The surface that the binder covered was largely helical, a stretch of hydrophobic side chains flanked by glutamates and edged by a loop. It belonged to a DUF1048 domain-containing protein from an unclassified member of the Bacillota, and the binder was a nanobody. All structures and binding changes described here came from computer prediction, not from laboratory measurement.

The target sequence, possibly one domain of the protein, was: MVEELMNRYWDMAMESGPDLEGFVKRAAAGEFGPVSRADITAFLREVEAITIANIETKASEGGVFARMKDEVIQETRAQINELIEKYGEM

The starting nanobody was: QVQLQESGGGLVQPGGSLRLSCAASGTILGIWKAGWYRQAPGKERELVASIFLLNRTKYAESVEGRFTISRDNVKNTLYLQMNSLKPEDTAMYYCRDDSTESWGQGTQVTVSS

Structure prediction before any mutation:
Amino acid sequence: MVEELMNRYWDMAMESGPDLEGFVKRAAAGEFGPVSRADITAFLREVEAITIANIETKASEGGVFARMKDEVIQETRAQINELIEKYGEM
Amino acid sequence: QVQLQESGGGLVQPGGSLRLSCAASGTILGIWKAGWYRQAPGKERELVASIFLLNRTKYAESVEGRFTISRDNVKNTLYLQMNSLKPEDTAMYYCRDDSTESWGQGTQVTVSS
Repeated sequence: MVEELMNRYWDMAMESGPDLEGFVKRAAAGEFGPVSRADITAFLREVEAITIANIETKASEGGVFARMKDEVIQETRAQINELIEKYGEM
Repeated sequence: QVQLQESGGGLVQPGGSLRLSCAASGTILGIWKAGWYRQAPGKERELVASIFLLNRTKYAESVEGRFTISRDNVKNTLYLQMNSLKPEDTAMYYCRDDSTESWGQGTQVTVSS
């Protein structure tokens, strides 16, 4: 299930943009079949890990991205935790 | 380099609505962060709304529930939907692309009877 959610999310993100909360709402509403709260949590943790790794890589170039890194990582972690609280398992 | 152009400002009565647009050229708008700011005469420029990398949105307390930030990545455009407008929302509104540190020129919003 997590791999299927990852594939669907990245396809949507490539086509219409990376609206994570909108995707999670659709998954929780059953648009992709039965999805457990544990599946949503695992999916969100994987998105978090990949996103933070990409932020670190881009920030290594310096400039504005290096200056923004800490704020953007902080907001990414906050968003993931809020979505896990709402749709996943703590 | 990105160039930003705001539009959609105007004069509206209290309780009315406006939709601001910010069209970007040169590069993709707000890869990591973009937002709307406003400045009333004699006041400091203040953050109104932000949108982050995975579309996380944040709002100033004074506008939460009334304003909605969004973006259209195909059109490379940032939006601010403003509902239930009040006289205290009167200001020059600016978009900012934090990822390129770029500002637009601003669009005036005036809420008056």

Residues are numbered sequentially along each chain, not by an antibody scheme. At the outset, the binder's Trp32 and Leu53 lay on the hydrophobic stretch around the target's Ile55 and Val72, while its Lys33, Arg56 and Lys58 paired with target glutamates. CDR3 rested near the target's Val64, Phe65 and Met68. Each design added one mutation to the template, meaning the best sequence up to that point.

The L54H mutation replaced a CDR2 leucine that lay against the target's Leu20 and hydrogen-bonded through its backbone to Gln79. The predicted outcome, relative to the starting nanobody, was a gain. His54 kept those contacts, hydrogen-bonded to the target's Tyr9 and Thr51, and packed among them, Trp10 and Val47. A backbone hydrogen bond to Leu20 also appeared, as did a bond from the binder's Arg56 to the backbone of Glu75. The imidazole ring probably suited this pocket by offering a flat face to its hydrophobic walls and nitrogens to its hydroxyl groups. This design became the template.

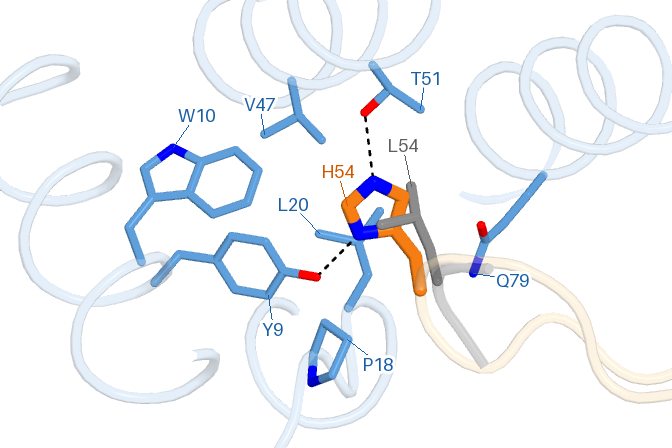
L54H beside the target's Tyr9, Trp10, Leu20, Val47, Thr51 and Gln79, with the old side chain in gray, the new one in orange and target residues in blue. Each close-up shows one of several predicted models, with close polar atoms joined by dashes; the discussion ignores those that don't recur across predictions.

In CDR3, S99T altered a serine that touched the target's Phe65. Carrying it, the binder was unchanged in predicted binding. Threonine met the same ring, while the binder's Asp98 slipped away from Met68. The extra methyl group apparently offered little, and the template kept its serine.

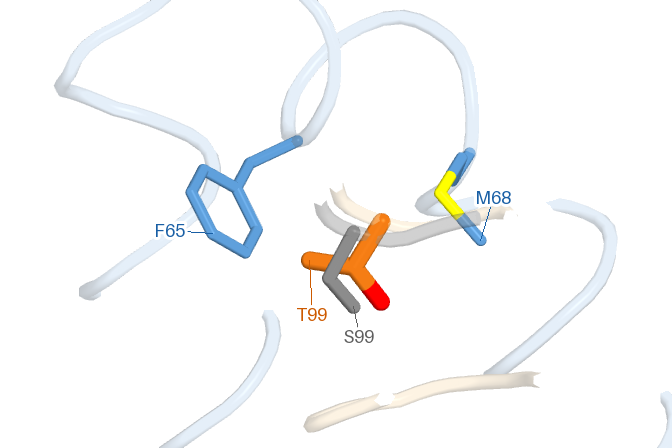
S99T with the target's Phe65 and Met68.

K58R exchanged the binder's CDR2 lysine, which lay against the target's Glu75 and formed a salt bridge with it. In the model, this design performed like the template. Arginine preserved both interactions, although the binder's Arg56 lost its packing and backbone bond there. Either positive side chain seemed adequate, and lysine was retained.

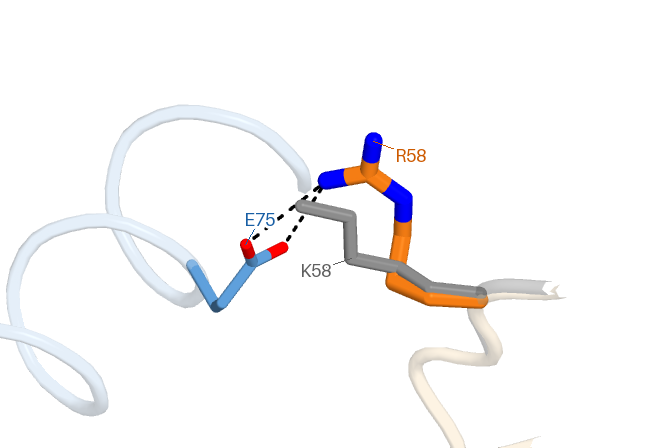
K58R with the target's Glu75.

S99D placed an acid at the CDR3 position where serine touched the target's Phe65. With this mutation, binding was predicted to go up. Asp99 still met Phe65 and found no new partner, while the binder's Arg56 lost its packing and backbone bond at Glu75 and its Asp98 drew back from Met68. These contacts did not explain the gain. A negative charge may have suited a region that included the target's Lys58 and Arg67, but Asp99 formed no salt bridge. The template now carried both L54H and S99D.

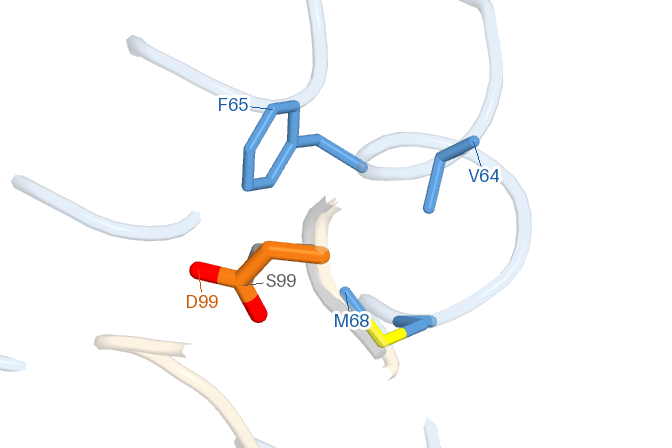
S99D with the target's Val64, Phe65 and Met68.

R56Q removed a CDR2 arginine that formed salt bridges with the target's Glu75 and Glu82 and lay along Ala78 and Gln79. Against the template, the computed result was a loss. Glutamine touched only Gln79. Being shorter and neutral, it presumably could not replace a guanidinium group held between acids, and the mutation was dropped.

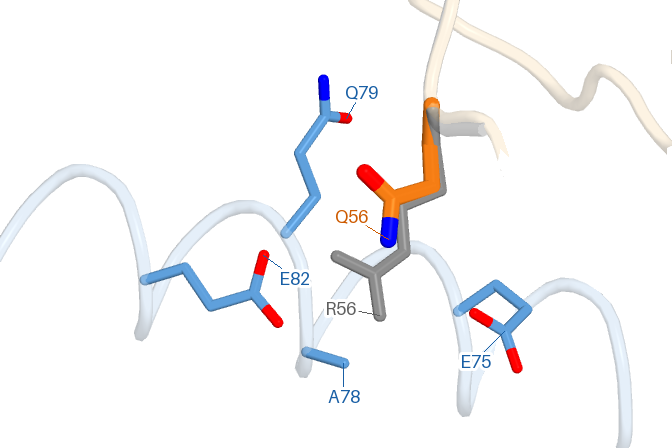
R56Q with the target's Glu75, Ala78, Gln79 and Glu82.

L53W enlarged the CDR2 leucine that sat against the target's Ile55 and Val72. The resulting binder was severely impaired in predicted binding. Trp53 left both residues for Pro18 in the target's loop. The binder's Trp32 also lost the target's Lys58, Met68 and Val72, touching the target's Asn54 instead. The indole was probably too bulky for the leucine's place and disturbed the adjoining packing. Leucine stayed.

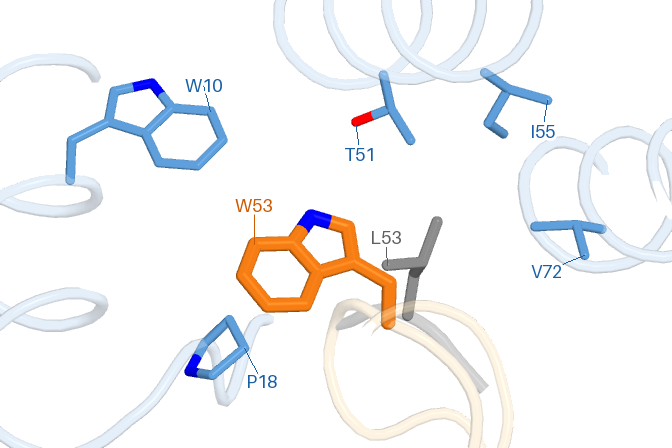
L53W with the target's Trp10, Pro18, Thr51, Ile55 and Val72.

D99V substituted a hydrophobic side chain for the CDR3 aspartate beside the target's Phe65. This design underperformed the template in the prediction and was set aside. Valine kept the contact with Phe65 and even added Met68. The polarity or charge of aspartate was seemingly worth more than extra packing, despite its hydrophobic neighbors.

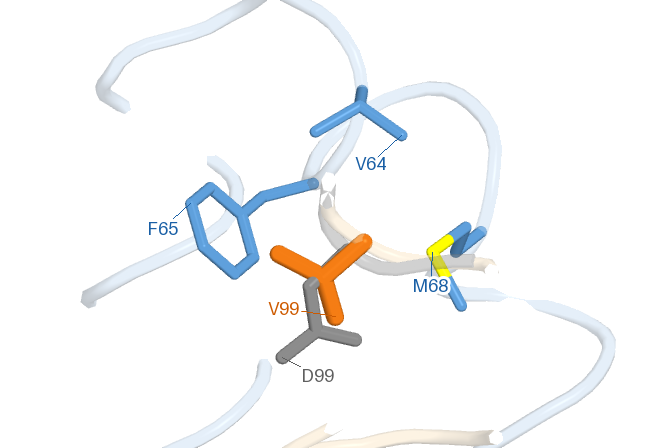
D99V with the target's Val64, Phe65 and Met68.

In CDR1, W32I replaced the tryptophan that spread across the target's Ile55, Lys58, Phe65, Met68 and Val72. Binding was expected to go down. Isoleucine reached all of these except Ile55, and the binder's Leu53 lost Val72. The broad indole probably both filled this patch and supported the packing of CDR2 beside it, which a smaller aliphatic group did less well. Tryptophan was kept.

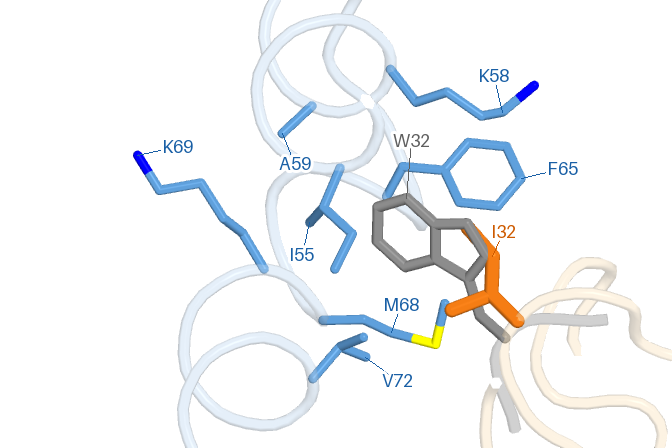
W32I with the target's Ile55, Lys58, Phe65, Met68 and Val72.

H54W put a larger ring in place of the binder's histidine, which hydrogen-bonded to the target's Tyr9 and Thr51 and nestled against Trp10, Leu20 and Val47. The modelled outcome was a large loss. Trp54 still bonded to Tyr9 and reached Thr76, Gln79 and Ile80, but gave up the bond to Thr51, the backbone bond to Gln79 and the contact with Trp10. The binder's Leu53 came off Ile55 and Val72, and its Asn55 off Asp19. The pocket seemed to admit the indole only by displacing neighboring CDR2 residues, and the template was left as it stood.

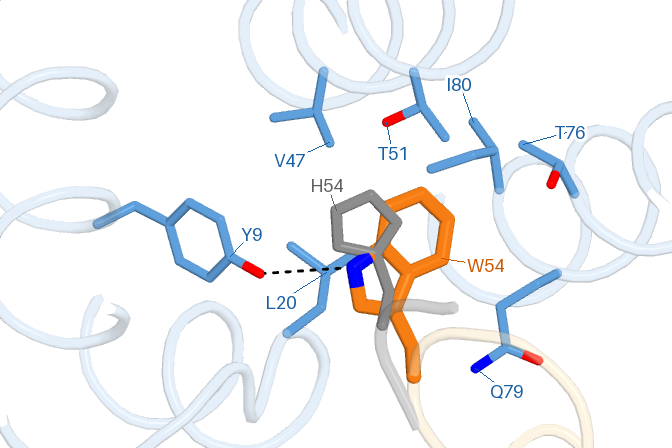
H54W with the target's Tyr9, Leu20, Val47, Thr51, Thr76, Gln79 and Ile80.

H54A cut the same histidine back to a methyl group, removing the ring that met the target's Tyr9, Trp10 and Thr51. With alanine, the binder was greatly impaired in predicted binding. It adopted a different pose, in which Ala54 only grazed the target's Asn54. This suggested that a side chain filling the pocket helped to anchor the whole nanobody, and histidine remained.

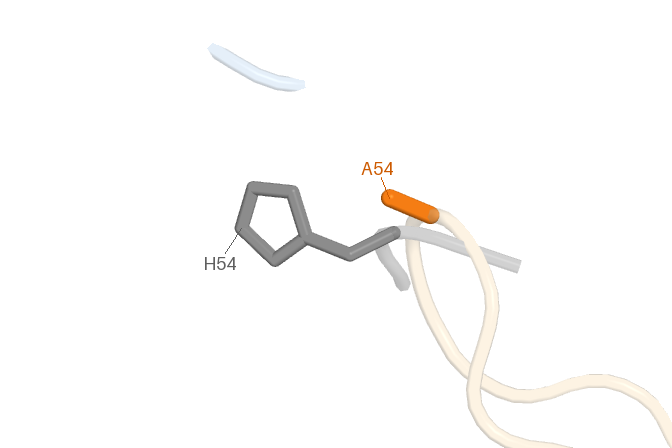
H54A, with the old binder laid onto the new pose and no target residue close enough to be drawn.

R56L made a hydrophobic substitution for the binder's arginine between the target's Glu75 and Glu82. The design fell far short of the template in the model and was discarded. Leucine touched Leu20 and Gln79, and the salt bridges at this position were gone. The binder's Lys33 switched from Glu71 to Glu75, and its Phe52 from Glu71 to Val72. Leucine offered neither charge nor hydrogen bonds to this polar stretch, which may explain why it fared worse than glutamine.

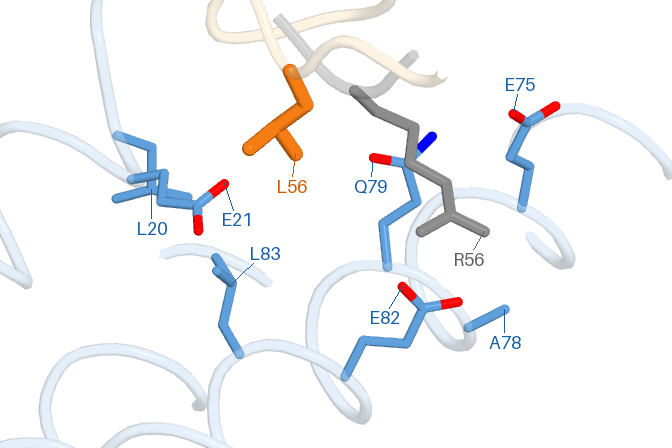
R56L with the target's Leu20, Glu75, Ala78, Gln79 and Glu82.

R56T introduced a small polar residue where the binder's arginine had paired with the target's Glu75 and Glu82. Binding was predicted to fall. Threonine packed against Gln79 and hydrogen-bonded to it, but engaged neither glutamate, and the binder's Lys58 no longer packed against Glu75. A neutral hydrogen bond was apparently no substitute for arginine's reach and charge, so arginine stayed.

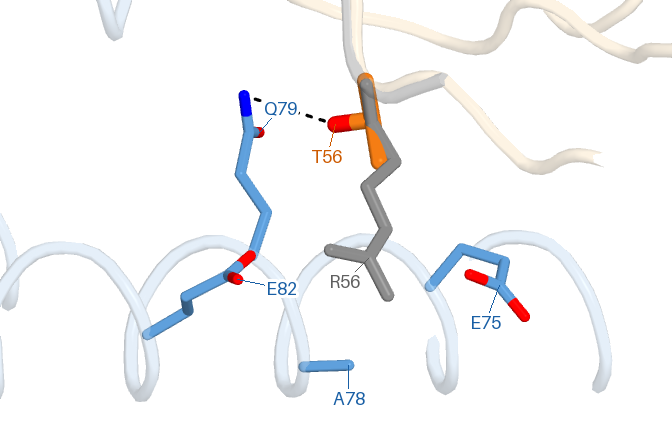
R56T with the target's Glu75, Ala78, Gln79 and Glu82.

D99Y brought an aromatic ring to the CDR3 site where aspartate touched the target's Phe65. Compared with the template, the predicted result was a heavy loss. Tyrosine still met Phe65, and the binder's Arg56 and Asp98 recovered contacts with Glu75 and Met68, respectively. However, its His54 no longer packed against Thr51, nor its Glu101 against Val64. Besides removing the charge, the bulky ring may have shifted the way the nanobody sat. Aspartate was retained.

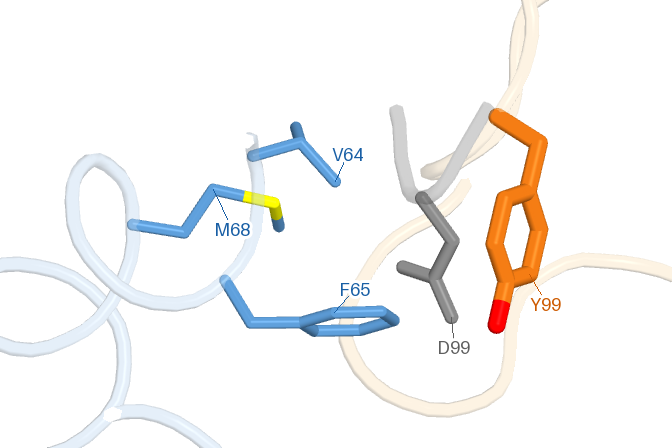
D99Y with the target's Val64, Phe65 and Met68.

D98E lengthened a CDR3 aspartate that only brushed the target's Val64 and Met68. Carrying glutamate, the binder was essentially unchanged in computed binding. The new side chain was just as loosely engaged, suggesting that the length of this peripheral acid mattered little. The mutation was not carried forward.

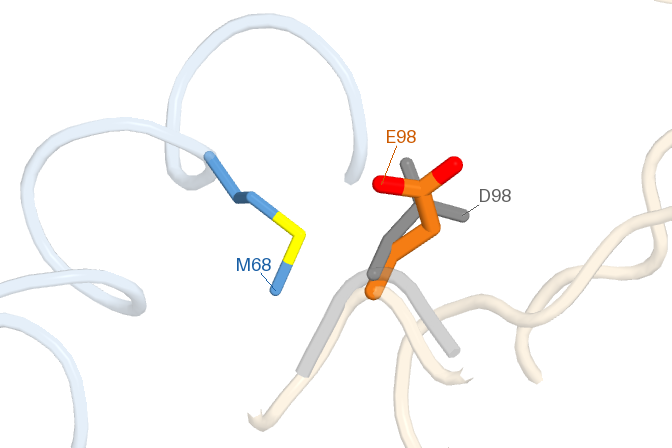
D98E with the target's Met68.

L53E put a charge in place of the binder's leucine on the target's Ile55 and Val72. In the prediction, this design badly underperformed the template. The nanobody took up another pose, with Glu53 hydrogen-bonded to the target's Asn54. Burying a carboxylate against aliphatic side chains would be costly, which probably disfavored the original arrangement. The template kept leucine.

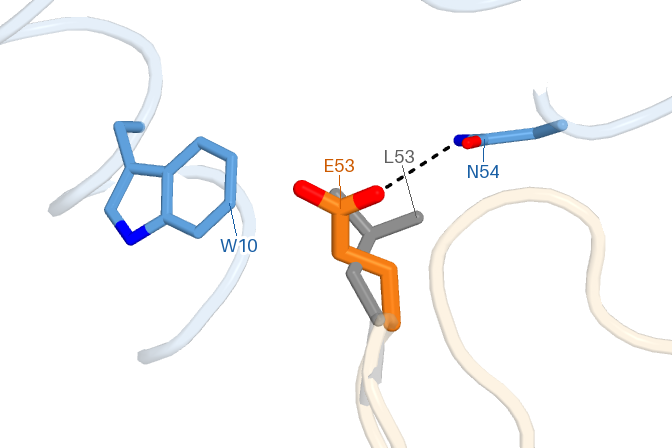
L53E with the target's Trp10 and Asn54, the old binder laid onto the new pose.

L53N replaced that leucine, again at the target's Ile55 and Val72, with a neutral polar residue of similar size. Binding was expected to drop sharply. The pose changed here too, and Asn53 touched the target's Trp10 and hydrogen-bonded to its Asn54. Together with the glutamate and tryptophan results, this implied that the site needed both hydrophobicity and moderate size. Asparagine was not adopted.

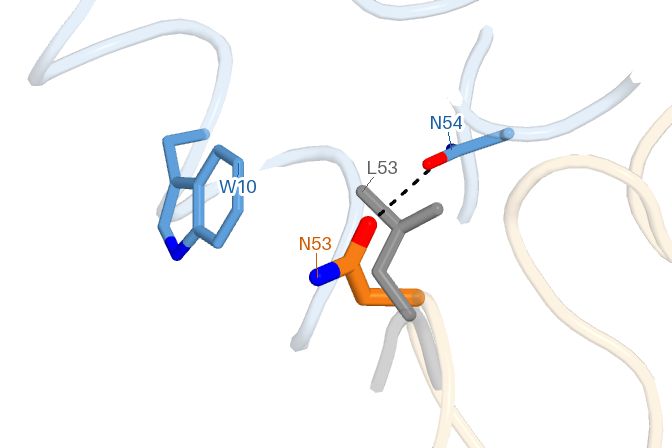
L53N with the target's Trp10 and Asn54, the old binder laid onto the new pose.

E101R reversed the charge of a CDR3 glutamate that lay against the target's Val64 and formed a salt bridge with Arg67. The predicted outcome was a loss, and glutamate stayed. The binder moved to a different pose, leaving Arg101 in only faint contact with the target's Pro18 and Asp19. Exchanging attraction to Arg67 for repulsion was the likely cause.

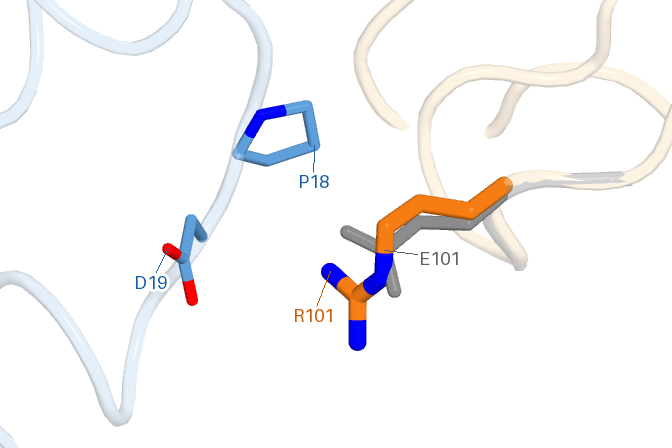
E101R with the target's Pro18 and Asp19, the old binder laid onto the new pose.

The best design overall was therefore the template carrying L54H and S99D. Its interface was modelled with confidence, and its predicted binding was far better than that of the starting nanobody.

Its sequence was: QVQLQESGGGLVQPGGSLRLSCAASGTILGIWKAGWYRQAPGKERELVASIFLHNRTKYAESVEGRFTISRDNVKNTLYLQMNSLKPEDTAMYYCRDDDTESWGQGTQVTVSS

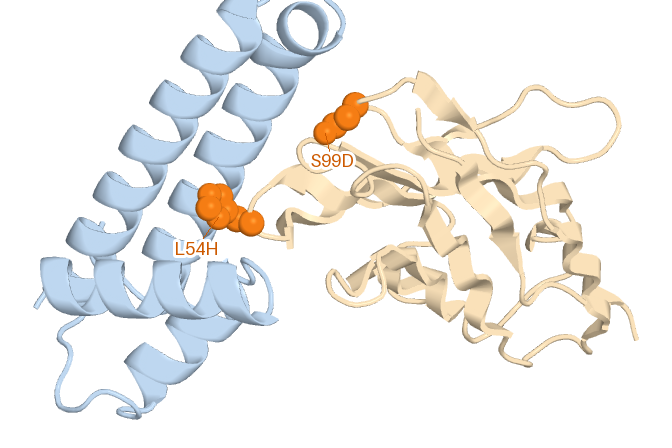
The whole final complex, with the target in pale blue, the binder in pale orange and the side chains that differ from the start as orange spheres.

The predictions favored a binder that fitted the hydrophobic center of this surface closely and matched the charges around it. Binder position 54 did best with histidine, a compact ring able to hydrogen-bond to the target's Tyr9 and Thr51, whereas alanine appeared too small and tryptophan too large. The patch around the target's Ile55, Phe65 and Val72 favored a broad aromatic side chain at position 32 and a medium-sized aliphatic one at 53, where extra bulk and polarity were both to be avoided.

Around this center, the models preferred arginine at binder position 56 for the target's Glu75 and Glu82, accepted lysine or arginine at 58, and favored an acid at 101 opposite Arg67. Position 99 did best with aspartate, for reasons the contacts left open, while either acid served at 98. The changes to avoid there were neutralizing position 56, reversing the charge at 101, and placing hydrophobic or bulky side chains at 99, even when they added contacts.